The target is a DUF4145 domain-containing protein from Pseudomonadota. Its site is largely helical and combines nonpolar side chains with charged ones and adjoining loops.

Target sequence: MIKKLSRRFDDLADEVLRIAETKVTKRSDFGNYDQVNEEMFDEWKVKAKSLIVKTCGNDGEHIKAFVKAEVPITMDDSYSIFKRVKPVFMAAKDDFQGGFLSSVKNLVQAELFDSELEQATELLSNGYKGPAAVVAGVVLETTLRDLCSDNSIPHAKLDKMNSDLAKASVYNKLQQKRITALADIRNSAAHGDWTSFNDDEVKEMIRDVERFLSNHLV

The starting design is a 64-residue minibinder: SEVEEVLEFLEENMDEDDSLRALYNALREVYPPAEGNPPLRFILYPLAYVARKFIRRYLRSRSQ

Structure prediction before any mutation:
């Protein structure tokens, strides 16, 4: 989600450059005026507004500034409007990409399941196998809770949910056995026992949780 | 601090849930930082975020 939204900002910033390249100067009785390709600019405006609302809120200062800036005033040409909306869009991009990466509050508003397993990999590579295993285990338990909800199975402790999901044929007994092994690592971590598993086992745990997610969630 | 608020919740509730206890133990590996450790923001803040997200799900589940 976050990487996709950030790439969307980058793509629209590249379109700004292409729109600027369409600038032409035309003559009128009131002097020269500048235009950009209006189809490209109009399409870009719709996309930019949609992205700003999605990332900065529908009542935030960025969307308010964008809407104000796009309203034509006396003697406006399309290039003047383009120059007025561009900095608002760039400010929203900078706030999303820069502020999001540096603030825990911004992270709370994002869906980061892929990011959580990436965090587990980063923790492991920095010598934190215990915290890496904990993050992977939390992802696993959350996934089991979601599967239980989807199949009208009550939430319970991880081992109970694992057994109930296998009984309901959500997955087979081989998968149940794999999840039991992953749960043992999480349970060791819950008791503060980092010594019952090594870095390679945590690396495989992260891979196994990722595979489980890709097989059972869209 | 927000990290200390997360740790306080975990400590108060971790006897009731194995994942809350595991999250507490994980955060205590990196907080408070030992002198001379590398910058913790790329480790601590993502881990605290995961913990806060799980706490919200835990509270919703308990209220149902």
């Amino acid at each position: 989600m976050i990487k996709k939204l950030s790439r969307r900002f980058d793509d629209l910033a590249d379109e700004v450059l292409r729109i600027a390249e369409t600038k032409v100067t035309k003559r009128s009785d009131f002097g020269n005026y500048d235009q950009v390709n209006e189809e490209m600019f109009d399409e870009w405006k719709v996309k930019a507004k949609s992205l700003i609302v999605k990332t900065c809120g529908n009542d935030g200062e960025h969307i308010k500034a964008f809407v104000k800036a796009e309203v034509p005033i006396t003697m406006d040409d399309s290039y003047s409007i383009f120059k007025r909306v561009k900095p608002v869009f760039m400010a929203a991009k900078d706030d999303f990409q820069g502020g999001f990466l540096s603030s825990v509050k911004n992270l709370v508003q994002a869906e980061l399941f892929d990011s959580e397993l990436e965090q587990a990999t980063e923790l492991l590579s920095n010598g934190y196998k215990g915290p890496a295993a904990v993050v992977a285990g939390v992802v696993l338990e959350t996934t089991l809770r979601d599967l239980c909800s989807d199949n009208s199975i009550p939430h319970a402790k991880l081992d109970k949910m694992n057994s109930d999901l296998a009984k309901a044929s959500v997955y087979n007994k081989l998968q149940q056995k794999r999840i039991t092994a992953l749960a043992d690592i999480r349970n060791s971590a819950a008791h503060g026992d980092w010594t019952s598993f090594n870095d390679d086992e945590v690396k495989e745990m992260i891979r196994d949780v990722e595979r489980f997610l890709s097989n059972h969630l869209v | 601090s927000e990290v200390e608020e997360v740790l306080e919740f975990l400590e108060e509730n971790m006897d009731e849930d194995d994942s809350l206890r595991a999250l507490y133990n994980a955060l205590r590996e990196v907080y408070p930082p030992a002198e001379g450790n590398p910058p913790l923001r790329f480790i601590l803040y993502p881990l605290a975020y995961v913990a806060r997200k799980f706490i919200r799900r835990y509270l919703r589940s308990r209220s149902q």

Binder helix 2 lies against target P131, V134 and A190, while helix 3 reaches target V104, Q119 and R145. Each variant is made from, and compared with, the incumbent, the best design so far. All structures and binding changes here are model predictions, not observations.

## Variant 1: L23K and Y45E

Binder L23 rests against target V134 and V138, and binder Y45 against target V104. Together, L23K and Y45E are expected to hurt binding severely, and the model cannot place the binder reliably. Both put charge against valines, a plausible cost, but their effects cannot be separated.

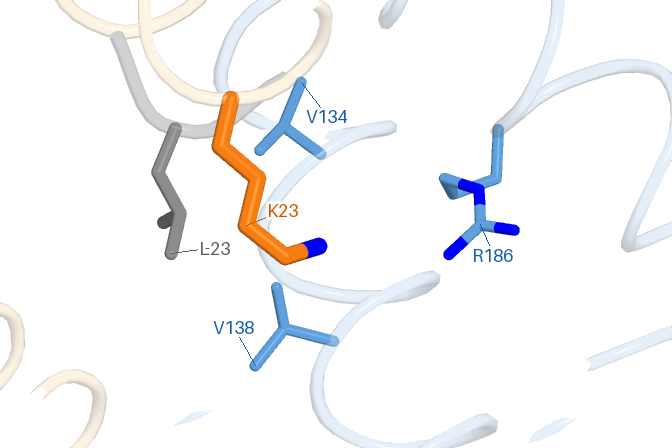
L23K, overlaid on the incumbent's pose near target V134, V138 and R186, with the old side chain gray, the new one orange and target residues blue. These views use one predicted model apiece and draw its polar contacts as dashes; some don't hold up in repeat predictions, and the text doesn't count them.

## Variant 2: R52Y

R52, in binder helix 3, has no persistent target contact. With R52Y, computed binding goes up, and this variant becomes the incumbent. The tyrosine makes no persistent contact either, so the contacts do not explain the gain.

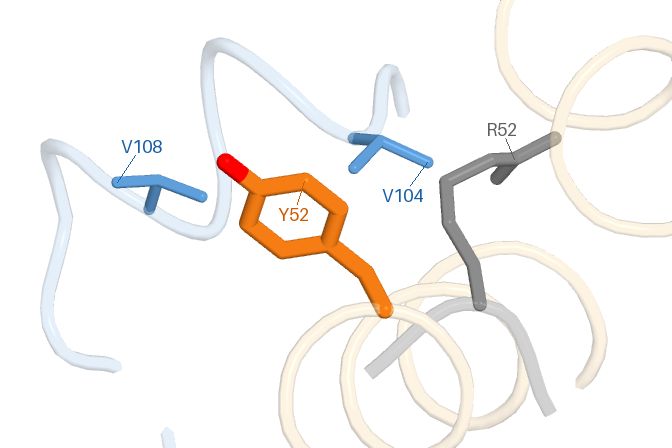
R52Y with target V104 and V108.

## Variant 3: D18L

Binder D18, early in helix 2, only grazes target R186 and A190. D18L comes out far behind in the prediction, with no dependable binding geometry. Aspartate may matter more than its light contacts suggest, by complementing the nearby arginine or stabilizing the start of its helix.

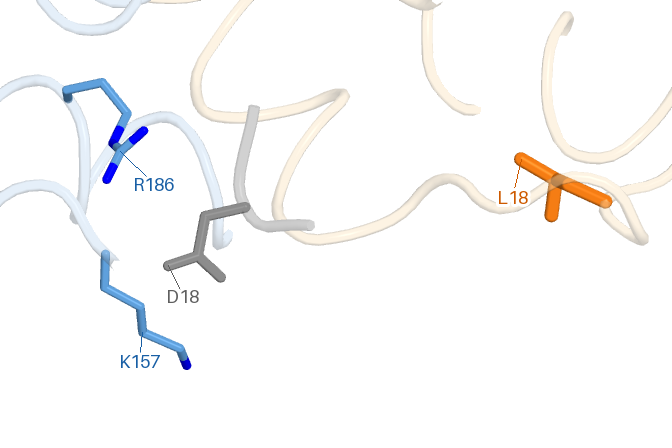
D18L, overlaid on the incumbent's pose near target K157 and R186.

## Variant 4: D18S, L23V and E29Q

These mutations replace binder D18, beside target R186; L23, against target V134 and V138; and E29, against target Y128 and P131. The variant is much less likely to bind, by the model, and its placement is uncertain. Losing the charge at 18 or shortening the side chain at 23 could be responsible, although no mutation is isolated.

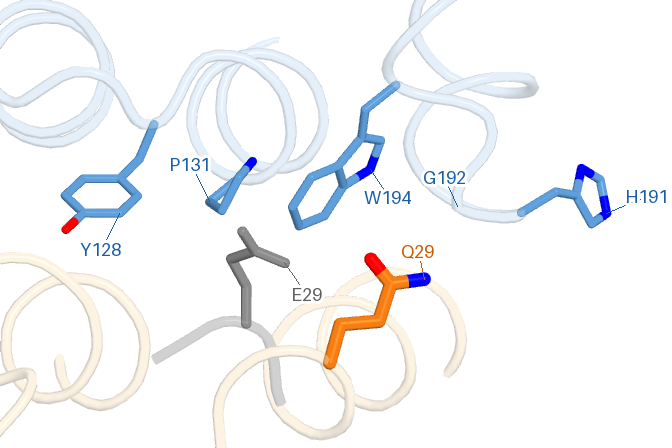
E29Q with target Y128, P131 and W194.

## Variant 5: A26V

Binder A26 sits against target P131 and V134. A26V is predicted to be highly damaging. Valine keeps both neighbors, but the binder shifts. Binder D18 gains a salt bridge to target K157 and Y52 reaches target V104, while binder A22, E29 and P46 lose interactions with target A190, P131 and Q119, respectively. The space probably suits a methyl group better than a branched side chain.

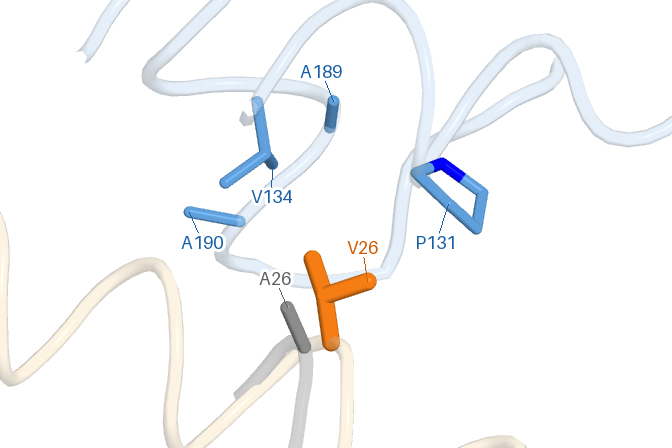
A26V with target P131 and V134.

## Variant 6: R21N and L23A

Binder R21 leans on target A190, and L23 on target V134 and V138. With R21N and L23A, computed binding goes down sharply, and no reliable complex emerges. Both side chains shrink, probably giving up nonpolar contact, and either could account for the loss.

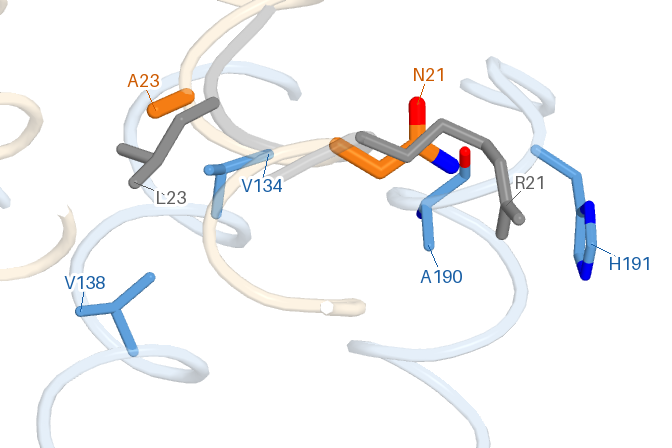
R21N and L23A, overlaid on the incumbent's pose near target V134, V138 and A190.

## Variant 7: R41S and L47Y

In binder helix 3, R41 has no lasting target contact, and L47 brushes target Q119, P131 and V135. The two mutations are expected to hurt greatly, leaving the binder's position unresolved. Tyrosine may crowd the interface, or serine may weaken the helix.

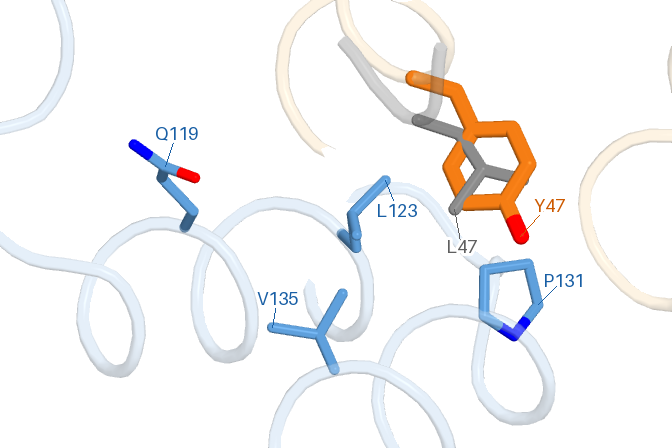
L47Y with target Q119, P131 and V135.

## Variant 8: N25L and P46G

Binder N25 hydrogen-bonds to the backbone of target A190 and contacts target W194. Binder P46 meets target F113 and Q119, hydrogen-bonding to the latter through its backbone. N25L with P46G comes out ahead in the prediction, and both are carried forward. L25 only skims target A189 through G192 and W194, and G46 scarcely reaches target Q119. These sparser contacts do not explain the gain, though removing a proline might relax helix 3.

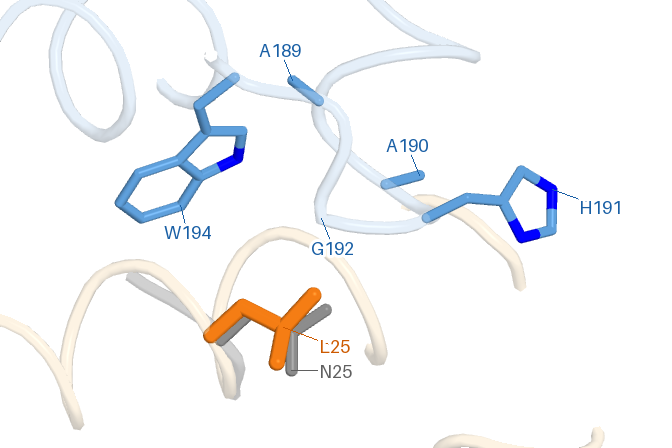
N25L with target A190, H191 and W194.

## Variant 9: A22G, E29H and S61E

Binder A22 contacts target V134 and A190, E29 contacts target Y128, P131 and W194, and S61 lightly touches target R145. The combination is predicted to be advantageous and becomes the incumbent. E61 forms a salt bridge with target R145 and a hydrogen bond with target H155. H29 lies against target Y128 and W194, G22 retains only faint contact, and binder R21 gains target H191. The new charge pair is a plausible contributor, but credit belongs to the set.

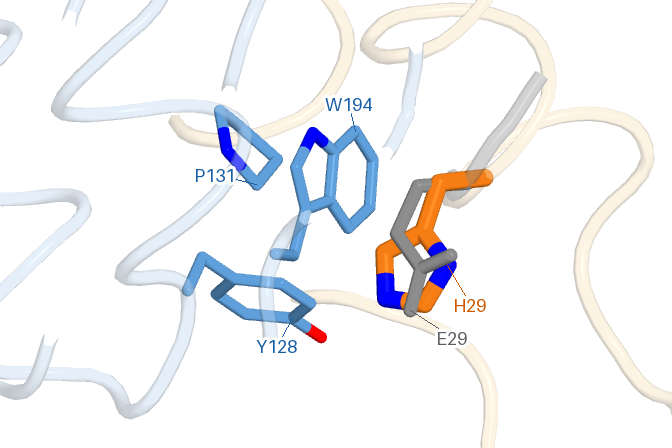
E29H with target Y128, P131 and W194.

## Variant 10: H29W and I43W

Binder H29 touches target Y128 and W194, while I43 touches target L123, N126 and Y128. With both changed to tryptophan, the design is far less likely to bind, by the model. W29 adds target P131 and W43 adds target F113 and E122, but the binder moves. Despite new hydrogen bonds elsewhere, binder V30, V50 and K53 lose their packing against target Y128, V135 and E116, respectively. The larger rings probably gain local contact at the expense of overall fit.

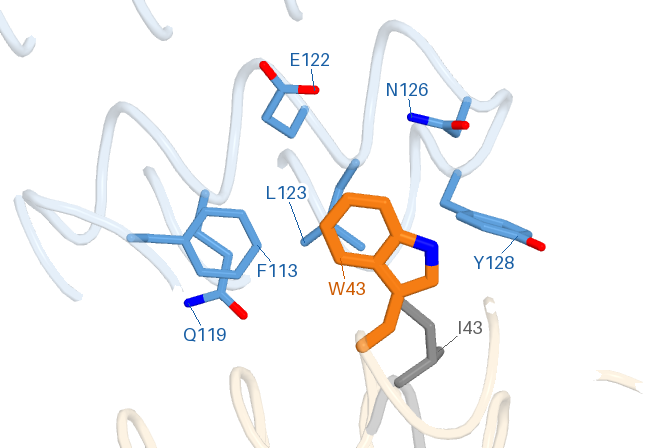
I43W with target F113, E122, L123, N126 and Y128.

## Variant 11: E2L, L23K and Y49F

Binder E2, in helix 1, lacks a regular target partner. L23 contacts target V134 and V138, and Y49 contacts target V108. Computed binding goes down steeply with these three mutations, and the model finds no convincing arrangement. L23K recurs from variant 1, making lysine against the valines the likeliest cause, though not a proven one.

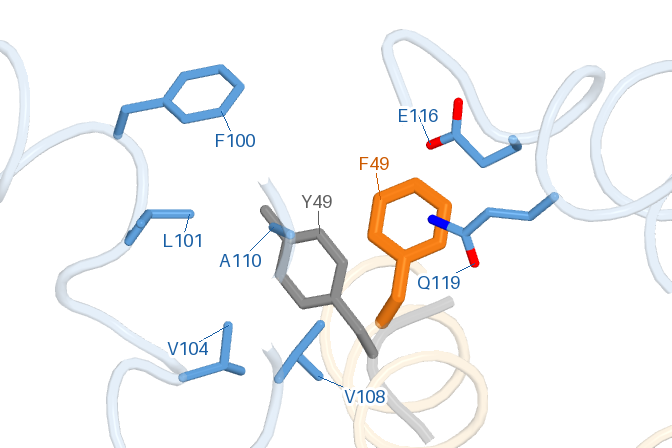
Y49F, overlaid on the incumbent's pose near target V104, V108 and E116.

## Variant 12: E2I, L25H and Y52S

In the incumbent, binder E2 has no consistent target contact, L25 meets target H191, and Y52 now meets target V104. The three mutations are predicted to be tolerated, with essentially no change, so the incumbent stays. I2 reaches target V104, H25 touches target H191 and G192, and S52 touches target F100. Binder G22 gains a backbone hydrogen bond to target A190, while K53 loses packing against target E116. Gains and losses may cancel.

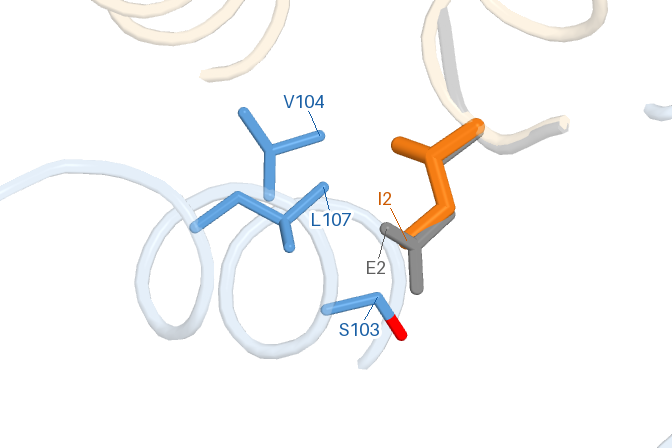
E2I with target S103, V104 and L107, with the old binder overlaid on the new pose.

## Variant 13: D18L and Y45I

Binder D18 now forms a salt bridge with target R186 and a hydrogen bond with target H191, and Y45 rests on target L107. The pair of mutations is predicted to be severely damaging, with no trustworthy placement. Leucine can make neither polar interaction, and D18L alone was costly in variant 3, so little can be concluded about Y45I.

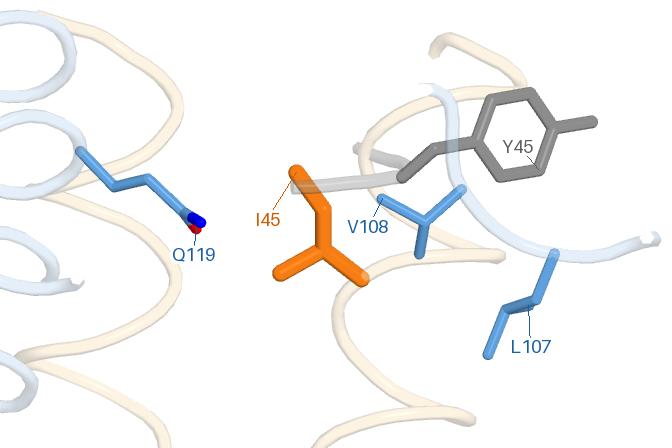
Y45I, overlaid on the incumbent's pose near target L107, V108 and Q119.

## Variant 14: P33D, I43L and K53R

Binder P33 has no sustained target contact, I43 lies against target L123, N126 and Y128, and K53 pairs with target E116. These mutations together are expected to help, and all three enter the incumbent. D33 hydrogen-bonds to target Y128. L43 keeps its predecessor's neighbors, adds target E122 and makes a backbone hydrogen bond to target Q119, while R53 preserves the salt bridge. Elsewhere, binder G22, V30 and P38 gain contacts with target A190, P131 and G98, respectively, and V50 loses target V135. Added hydrogen bonding without added bulk may explain the joint gain.

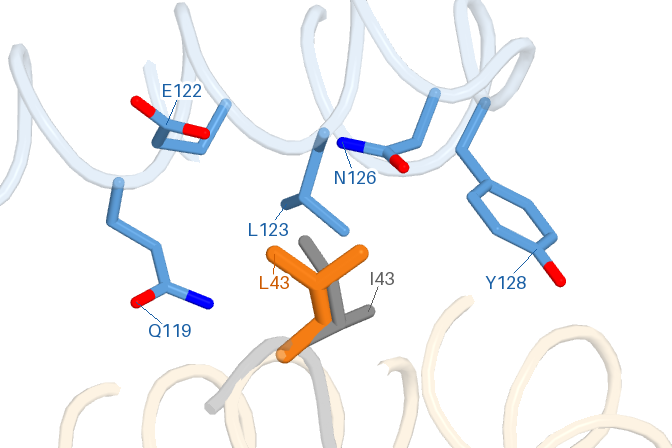
I43L with target Q119, E122, L123, N126 and Y128, with the old binder overlaid on the new pose.

## Variant 15: V50I and F54Y

In helix 3, binder V50 contacts target E116 and F54 contacts target V138. With V50I and F54Y, the variant comes out about level in the prediction and is not adopted. I50 extends to target Q119 and V135, and Y54 stays against target V138. There appears to be room for these small additions, but no net benefit.

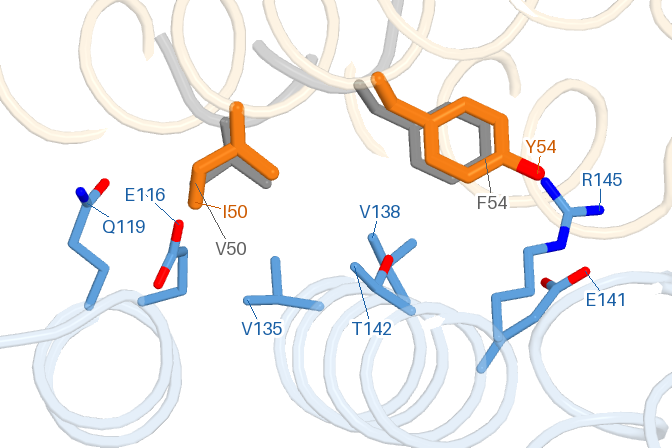
V50I and F54Y with target E116, Q119, V135 and V138.

## What the predictions favor

The best design is variant 14, which carries A22G, N25L, E29H, P33D, I43L, P46G, R52Y, K53R and S61E. It comes out far ahead of the start in the prediction, with a confidently modelled interface.

Final sequence: SEVEEVLEFLEENMDEDDSLRGLYLALRHVYPDAEGNPPLRFLLYGLAYVAYRFIRRYLRERSQ

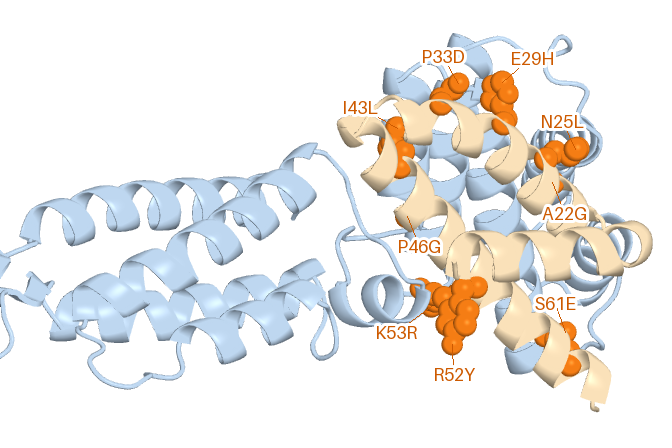
The final complex, with the target pale blue, the binder pale orange and side chains that differ from the start as orange spheres.

On helix 2, the predictions favor close nonpolar fit to target P131, V134 and V138, with alanine at binder 26 and leucine at 23, although L23 was never changed alone. Binder H29, V30 and D33 surround target Y128. On helix 3, L43 sits beside target L123, and aromatic F42, Y45, Y49 and F54 cover nonpolar residues including target L101, L107, V108 and V138.

Complementary charges border this surface: binder D18 with target R186, R53 with target E116, R57 with target D146, and E61 with target R145. Of these, D18 has the most direct support. Positions 2, 25, 50, 52 and 54 appear more permissive in the combinations tried.

The predictions argue most clearly against leucine at binder 18 and valine at 26. Less directly, they disfavor charged or shorter residues at 23 and paired tryptophans at 29 and 43, whose extra contacts come with a displaced binder.